Client: The target is protein NATD1 from Obtectomera, possibly just one domain of it: MSGMLTRARAFSTEALKVVNNVAKQQFAVSIKGEDAVISYEKKGKGITLIHTNVPQAFQGKGVGKLLAQYAFDHALENRLNVICKCHFLAKFYEDNINKYKVLNVKLELE

The starting design is an 86-residue minibinder: MLTRADRRNVRRAFIQFIDPADFESPARFLARHWARKHRLSERLVLRMIREAHRRASRVAPRDPWRRAQLMAEIFIRLLDRAVRAQ

Predicted structure:
């Protein structure tokens, strides 16, 4: 049911879908032709979360949290060890530790 | 004295946190991180972040992107001064 998109004048993340673009090594959601992404590097059972980029037009609207949830859920589902180099994702992890405490996460923040 | 890498990382971090509506929780998280990194008190660093937020919010009250950029530049100056005073 796509009726919410036709009637809404306010932005909503409910219809947005994050996909894993393996070729680009990005978790991505496309919004009106622009991509919000988490860039990663995957090697065996490890994944390094490098940085998060949300286009300016979509900042402050919950898109970053949507991406973060997808990324950590992906790691949980695939039993990946995580290296996190992004401050935003590190805070998301800490804020949601009850869900993600089983993950082996190393924070390599600068 | 802050390195070029330190300054870049501050700018990147503040841009990443534009997305949350609540700035206070990110500010406490970042203050803990940078206080540890630069051997400063967490309370001092949090005060600097809050000051940067207040000043940036007066200049760009409805532009989260510009506000984050201004916050980063203001905070970099405050942090660099505090680091040099050690």
């Amino acid at each position: 049911m796509s009726g919410m998109l036709t009637r809404a004048r306010a932005f909503s993340t409910e219809a947005l879908k994050v996909v894993n673009n393996v070729a680009k090594q990005q978790f991505a959601v496309s919004i009106k032709g622009e991509d919000a992404v988490i860039s990663y590097e995957k090697k065996g059972k490890g994944i390094t979360l490098i940085h998060t980029n949300v286009p300016q037009a979509f900042q402050g609207k919950g898109v970053g949290k949507l991406l973060a949830q997808y990324a950590f859920d992906h790691a949980l589902e695939n039993r990946l060890n995580v290296i996190c180099k992004c401050h935003f994702l590190a805070k998301f992890y800490e804020d949601n530790i009850n869900k993600y405490k089983v993950l082996n996460v190393k924070l390599e923040l600068e | 004295m802050l390195t070029r890498a330190d300054r870049r990382n501050v700018r990147r971090a503040f841009i990443q946190f534009i997305d949350p509506a609540d700035f206070e929780s990110p500010a406490r998280f970042l203050a803990r991180h940078w206080a540890r990194k630069h051997r400063l008190s967490e309370r001092l660093v949090l005060r600097m972040i809050r000051e940067a937020h207040r000043r940036a919010s007066r200049v760009a009250p409805r532009d989260p992107w510009r506000r984050a950029q201004l916050m980063a530049e203001i905070f970099i100056r405050l942090l660099d001064r505090a680091v040099r005073a050690q």

How does it sit?

Consultant: Its first two helices gather around the target's His87, Phe88 and Lys91, using Ala13, Gln16, Phe17, Pro26, Phe29 and Leu30. The binder's Arg32 forms a salt bridge with target Glu94, while its Asp19 and Trp65 reach the target loop around Gln59. All structures and outcomes here are predictions, and experiments might show something different.

Client: What does the first trial, N9D+L30W, do?

Consultant: The modelled interface deteriorates sharply. Originally, binder Asn9 hydrogen-bonds to target Glu110, and binder Leu30 rests against target His87. The variant cannot be placed reliably, so its contacts are unknown. Tryptophan may be too bulky beside that histidine, but either substitution could be responsible.

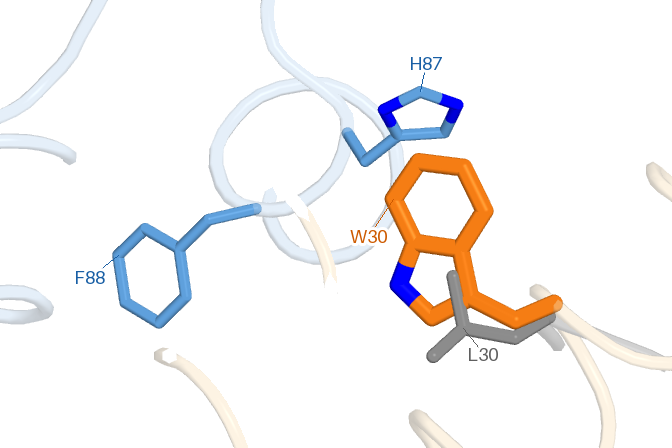
L30W is overlaid on the earlier pose near target His87 and Phe88, with the old side chain gray, the new one orange and target residues blue. Only one of the repeated predictions is pictured each time, with dashes for its possible hydrogen bonds; the text goes by what most predictions agree on, which may be fewer bonds.

Client: And N9E alone?

Consultant: Predicted binding is much stronger, and this becomes the running best. Binder Glu9 gives up the hydrogen bond to target Glu110 but still lies against it, and now touches and hydrogen-bonds to target His87. Glutamate's extra reach plausibly brings a good acceptor to the histidine ring. The gain comes even though the binder's His33 leaves that histidine and its Lys37 leaves target Glu110.

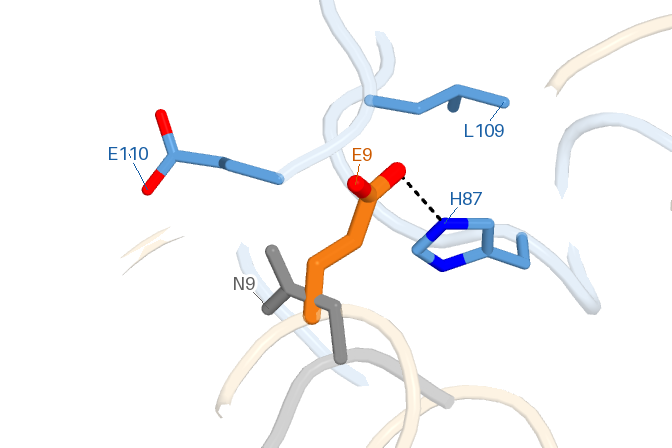
N9E is shown with target His87, Leu109 and Glu110.

Client: How does Q16F+K37I fare on top of that?

Consultant: It makes predicted binding far weaker. In the running best, binder Gln16 hydrogen-bonds to the backbone of target His87 and Phe88. Phenylalanine touches both residues and target Lys91 but cannot form those bonds. The pose shifts, and binder Phe17 loses the same partners, suggesting that the new ring displaces its neighbour. Binder position 37 has no lasting contact before or after.

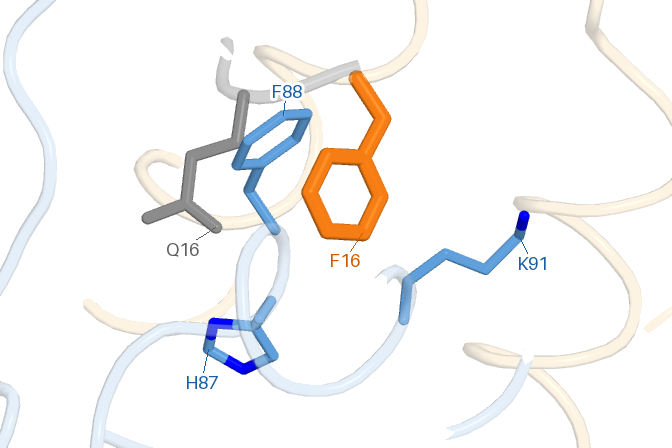
Q16F is shown with target His87, Phe88 and Lys91, the old binder overlaid on the new pose.

Client: What about Q16I+S25D?

Consultant: The modelled interface deteriorates greatly. Binder Ile16 touches target Thr52 and Phe88 without glutamine's backbone bonds. Binder Asp25 turns serine's hydrogen bond with target Lys91 into a salt bridge, but also sits near the like charge of target Asp95. Lost bonds, repulsion or both could be the cause.

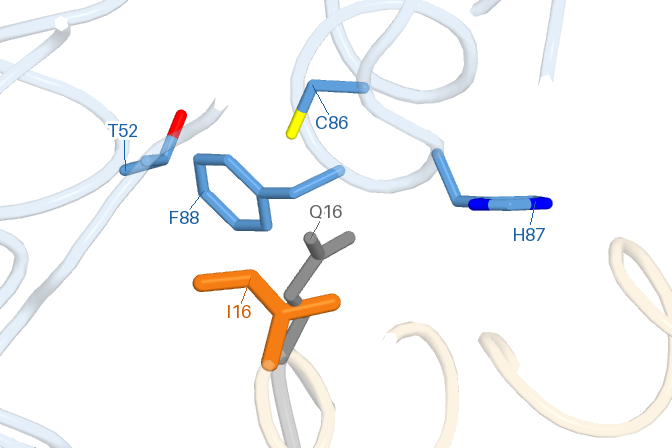
Q16I appears beside target Thr52, Cys86, His87 and Phe88.

Client: What happens with P26E?

Consultant: Predicted binding is much weaker. Binder Pro26 lies against target Lys91, whereas glutamate only grazes it, and binder Phe17 loses its hold on target His87, Phe88 and Lys91. Proline's compact, rigid ring probably supports the local fit in a way that an opposite charge cannot replace.

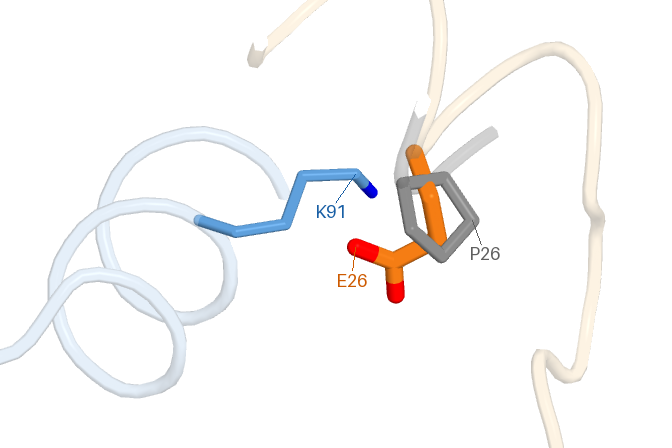
P26E is shown with target Lys91.

Client: And E9Q?

Consultant: There is a large deterioration in the modelled interface. Binder Gln9 still touches target His87 and Glu110, but the hydrogen bond to the histidine disappears. New bonds from binder Gln9 and Lys37 to the backbone of target Glu110 do not compensate. Since glutamine and glutamate are nearly the same size, the carboxylate seems to be what matters.

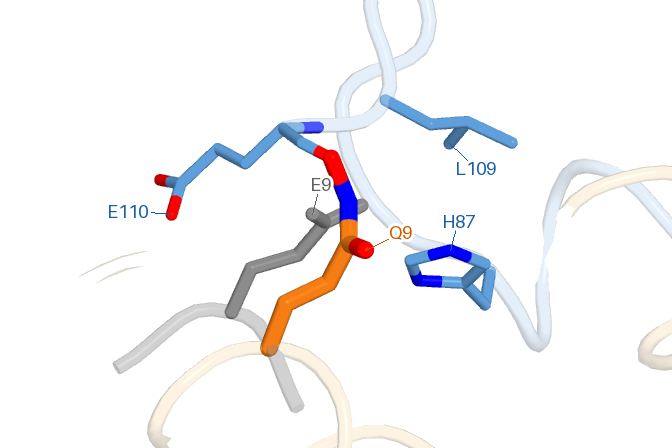
E9Q appears with target His87, Leu109 and Glu110.

Client: What comes of Q16E+I18A?

Consultant: The modelled interface improves, and both substitutions join Glu9 in the running best. Binder Glu16 hydrogen-bonds to target His51 and His87, keeping glutamine's backbone bond to His87 but not the one to Phe88. Binder Ala18 lacks isoleucine's contact with target Gln59, while binder Trp65 gains one with target Pro55. This trial alone cannot divide the credit.

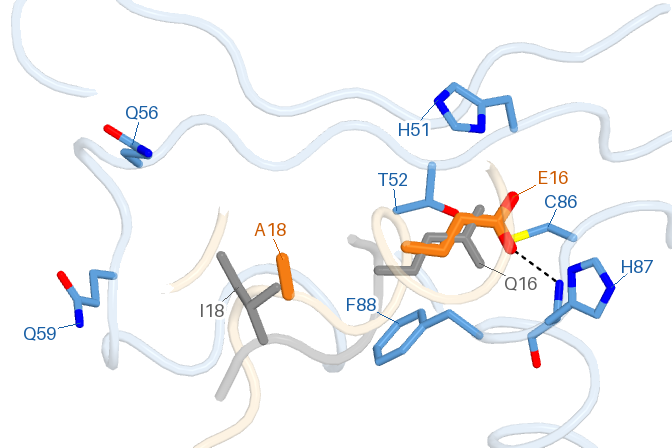
Q16E+I18A is shown with target residues including His51, Gln59, Cys86 and His87.

Client: Does D63Q change anything?

Consultant: Predicted binding is about the same, so the running best keeps Asp63. That binder loop residue hydrogen-bonds to target Gln56, while glutamine finds no regular partner. The bond apparently contributes little.

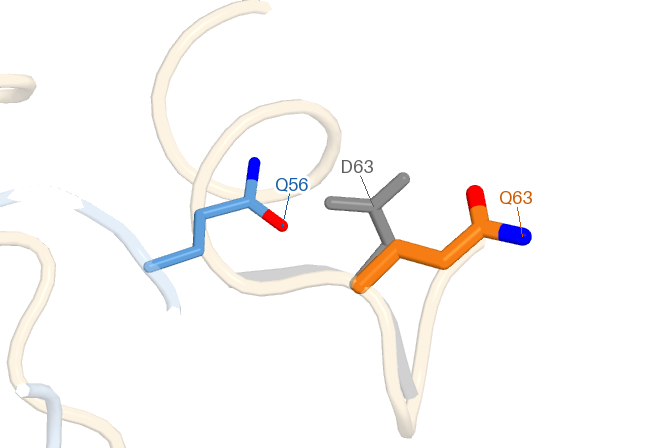
D63Q is shown with target Gln56.

Client: How about F29R?

Consultant: The modelled interface deteriorates severely. Binder Phe29 lies across target His87, Ala90, Lys91 and Glu94, and with arginine no dependable arrangement emerges. Although arginine could in principle pair with that glutamate, this helical surface seems to need a broad, nonpolar ring.

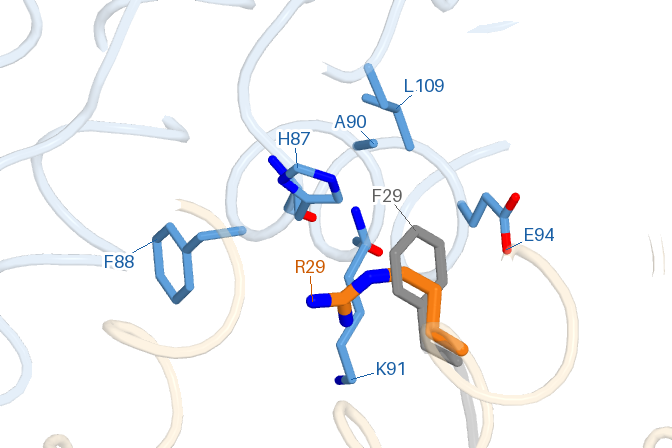
F29R is overlaid on the earlier pose near target His87, Ala90, Lys91 and Glu94.

Client: And W65E?

Consultant: The modelled interface holds roughly steady, and the substitution is not carried forward. Binder Trp65 rests on target Pro55 and Gln56, whereas glutamate just brushes the latter. Losing so large a ring at so little cost suggests that this loop contact is secondary.

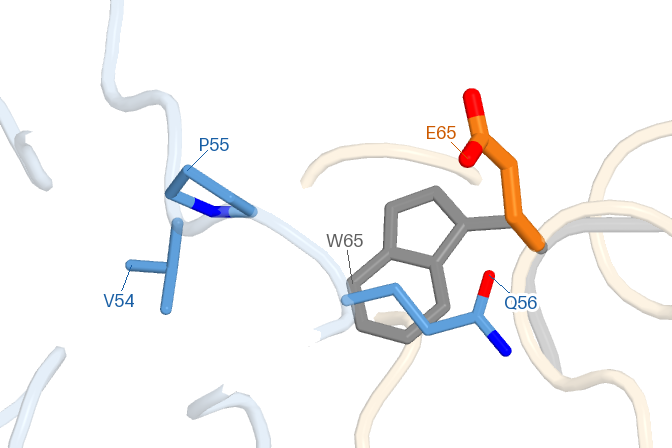
W65E appears beside target Val54, Pro55 and Gln56.

Client: What does E16Q+F29L give?

Consultant: Far weaker predicted binding. Beforehand, binder Glu16 bonds to target His51 and His87, and binder Phe29 covers the target helix. Afterwards, the binder's placement is too uncertain to read contacts from. Leucine may cover that helix poorly, but the pair does not isolate its effect.

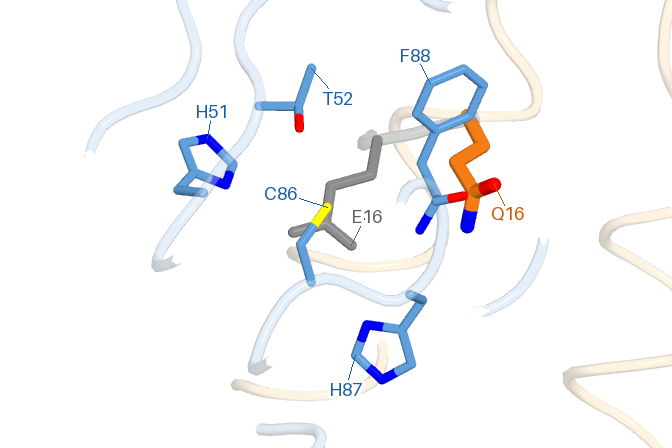
E16Q is overlaid on the earlier pose near target His51, Cys86, His87 and Phe88.

Client: What about S25T?

Consultant: Predicted binding is weaker. Binder Ser25 hydrogen-bonds to target Lys91, while threonine merely leans on it. The added methyl group may turn the hydroxyl away, and a new contact between binder Trp65 and target Gln59 does not make up the difference.

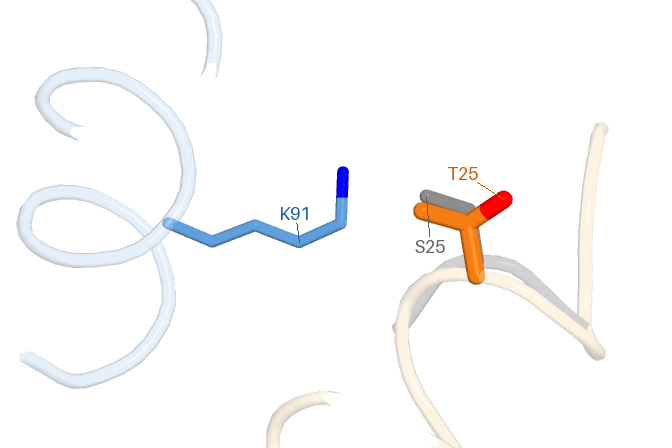
S25T is shown with target Lys91.

Client: And L30P?

Consultant: The modelled interface deteriorates drastically. Binder Leu30 touches target His87 from within the second helix, and the proline variant has no trustworthy pose. Proline lacks the backbone hydrogen that a helix uses, so it probably distorts this segment as well as removing leucine's contact.

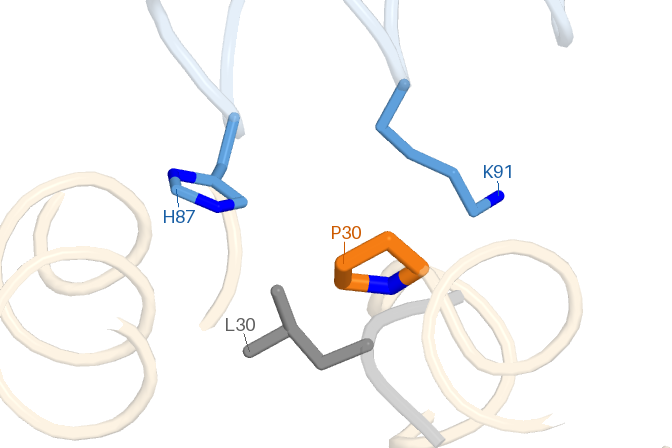
L30P appears with target His87 and Lys91.

Client: How does E16D do?

Consultant: It weakens predicted binding. Binder Asp16 touches target Phe88 but loses glutamate's hydrogen bonds to target His51 and His87, and binder Trp65 slips off target Pro55. The charge is unchanged, so the shorter reach is the likely problem.

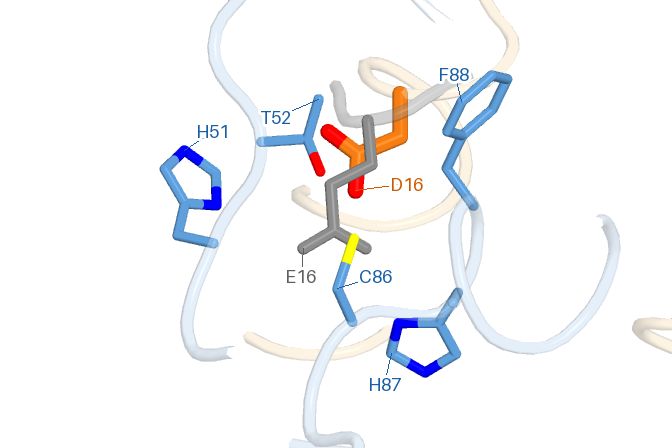
E16D is shown with target His51, Cys86, His87 and Phe88.

Client: And E16Q by itself?

Consultant: Predicted binding is essentially unchanged, so the binder keeps Glu16. Glutamine loses the bonds to the target's histidine side chains but bonds to the backbone of both His87 and Phe88. Length and hydrogen bonding thus appear to matter more here than charge. This also points to F29L as the main liability in E16Q+F29L, and suggests that I18A contributes to the gain from Q16E+I18A, though the contacts do not show how.

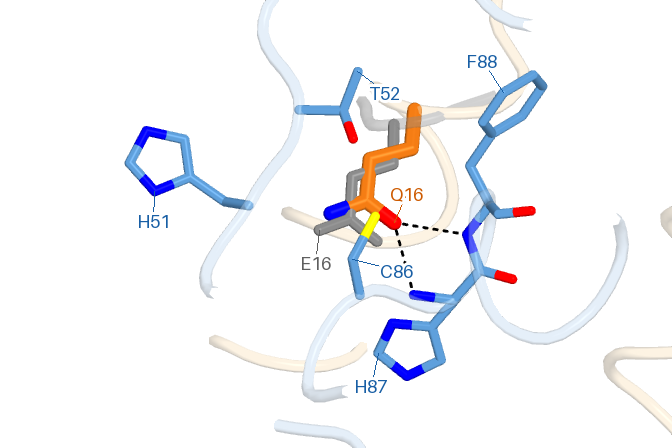
E16Q appears beside target His51, Cys86, His87 and Phe88.

Client: What happens with P20S?

Consultant: The modelled interface improves, making this the running best. By this stage binder Pro20 has no persistent contact, and serine only skims target Phe88. The clearer changes lie elsewhere: binder Glu16 gains a hydrogen bond to the backbone of target Phe88, and binder Trp65 bonds to the backbone of target Val54 and touches target Gln59. A more flexible binder loop may let these residues settle.

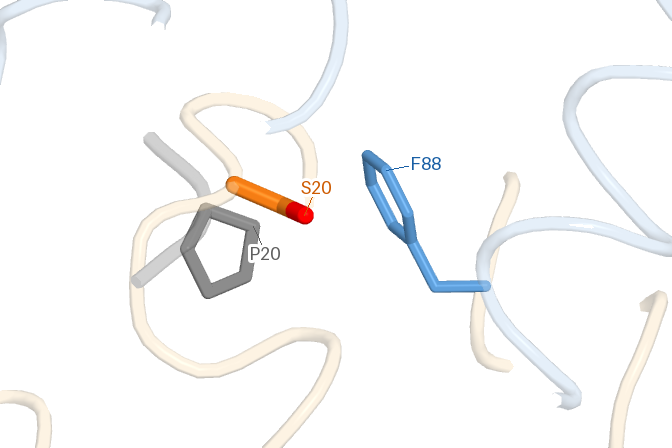
P20S is shown with target Phe88.

Client: What about A13H?

Consultant: Predicted binding becomes far weaker. Binder Ala13 sits directly against target His87, and the variant has no convincing placement. A space that suits a methyl group probably cannot take a histidine ring.

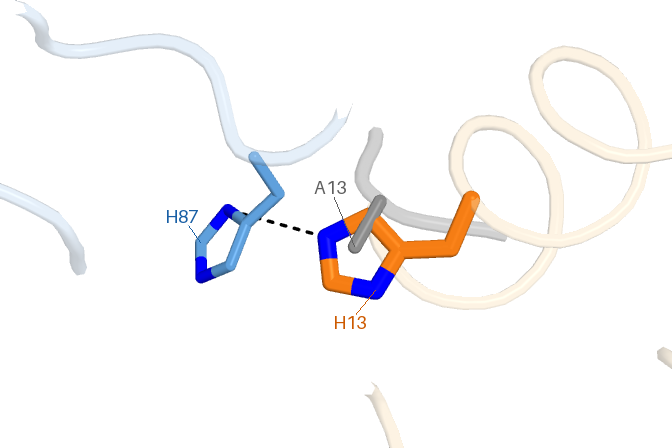
A13H appears next to target His87.

Client: And E9K+S25D?

Consultant: The modelled interface deteriorates steeply. Binder Lys9 bonds to the backbone of target Glu110 and abandons target His87. Binder Asp25 again replaces serine's hydrogen bond with a salt bridge to target Lys91, close to target Asp95. Binder Trp65 also loses its bond to target Val54. Losing the histidine bond echoes E9Q, though both substitutions may contribute.

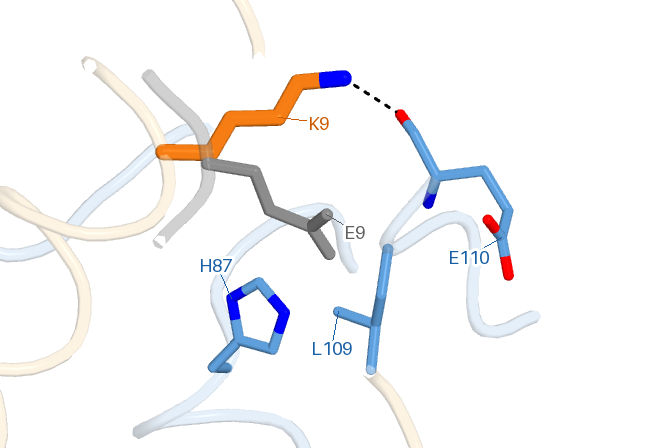
E9K is shown with target His87, Leu109 and Glu110.

Client: How does P26D+F29W fare?

Consultant: Predicted binding is weaker. Binder Asp26 trades proline's packing for a salt bridge with target Lys91. Binder Trp29 keeps most of phenylalanine's partners, reaches target Leu109 and hydrogen-bonds to target Glu94. The binder's Asp19 and His33 also gain contacts, but its Arg32 loses the salt bridge to target Glu94, its Leu30 leaves target His87, and its Glu16 loses the backbone bond to target Phe88. Those losses may outweigh the gains, and neither substitution can be singled out.

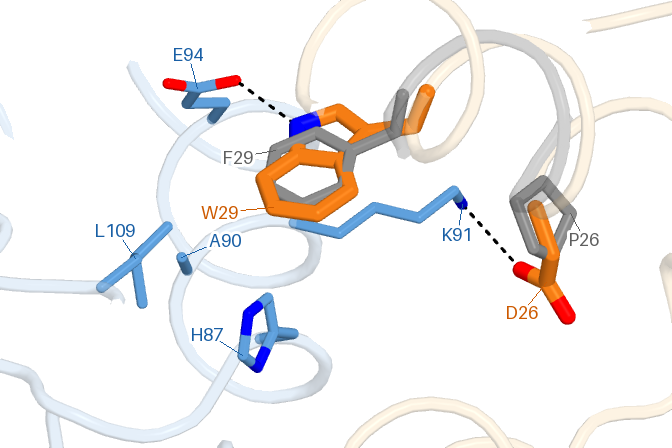
P26D+F29W appears with target His87, Ala90, Lys91, Glu94 and Leu109.

Client: Which design is best overall?

Consultant: The one carrying N9E+Q16E+I18A+P20S. Its predicted binding is much stronger than the starting design's, and its interface is modelled with confidence. Its sequence is: MLTRADRREVRRAFIEFADSADFESPARFLARHWARKHRLSERLVLRMIREAHRRASRVAPRDPWRRAQLMAEIFIRLLDRAVRAQ

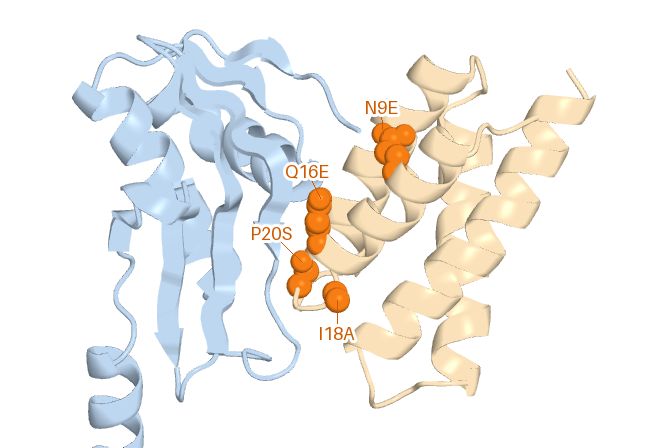
The whole final complex shows the target in pale blue and the binder in pale orange, with side chains that differ from the start as orange spheres.

Client: So what does this target want from a binder?

Consultant: The predictions favor a close fit around target His87. On the binder, that means glutamate at 9 to hydrogen-bond to the ring, a small alanine at 13, and Phe17, Phe29 and Leu30 for nonpolar packing. Binder position 16 suits glutamate or glutamine, both long and polar enough to reach the backbone of target His87 and Phe88.

Along the target helix, they favor binder Ser25 and Pro26 against target Lys91, with binder Arg32 paired to target Glu94. The binder's first loop does well with Ala18 and Ser20, probably indirectly, while its positions 63 and 65 tolerate the substitutions tried.

They disfavor bulk at binder position 13, a short or nonpolar residue at 16, proline at 30, and replacing Glu9 or Phe29. Acids at binder positions 25 and 26 also call for caution: every variant carrying one has weaker predicted binding, even when it forms a salt bridge with target Lys91.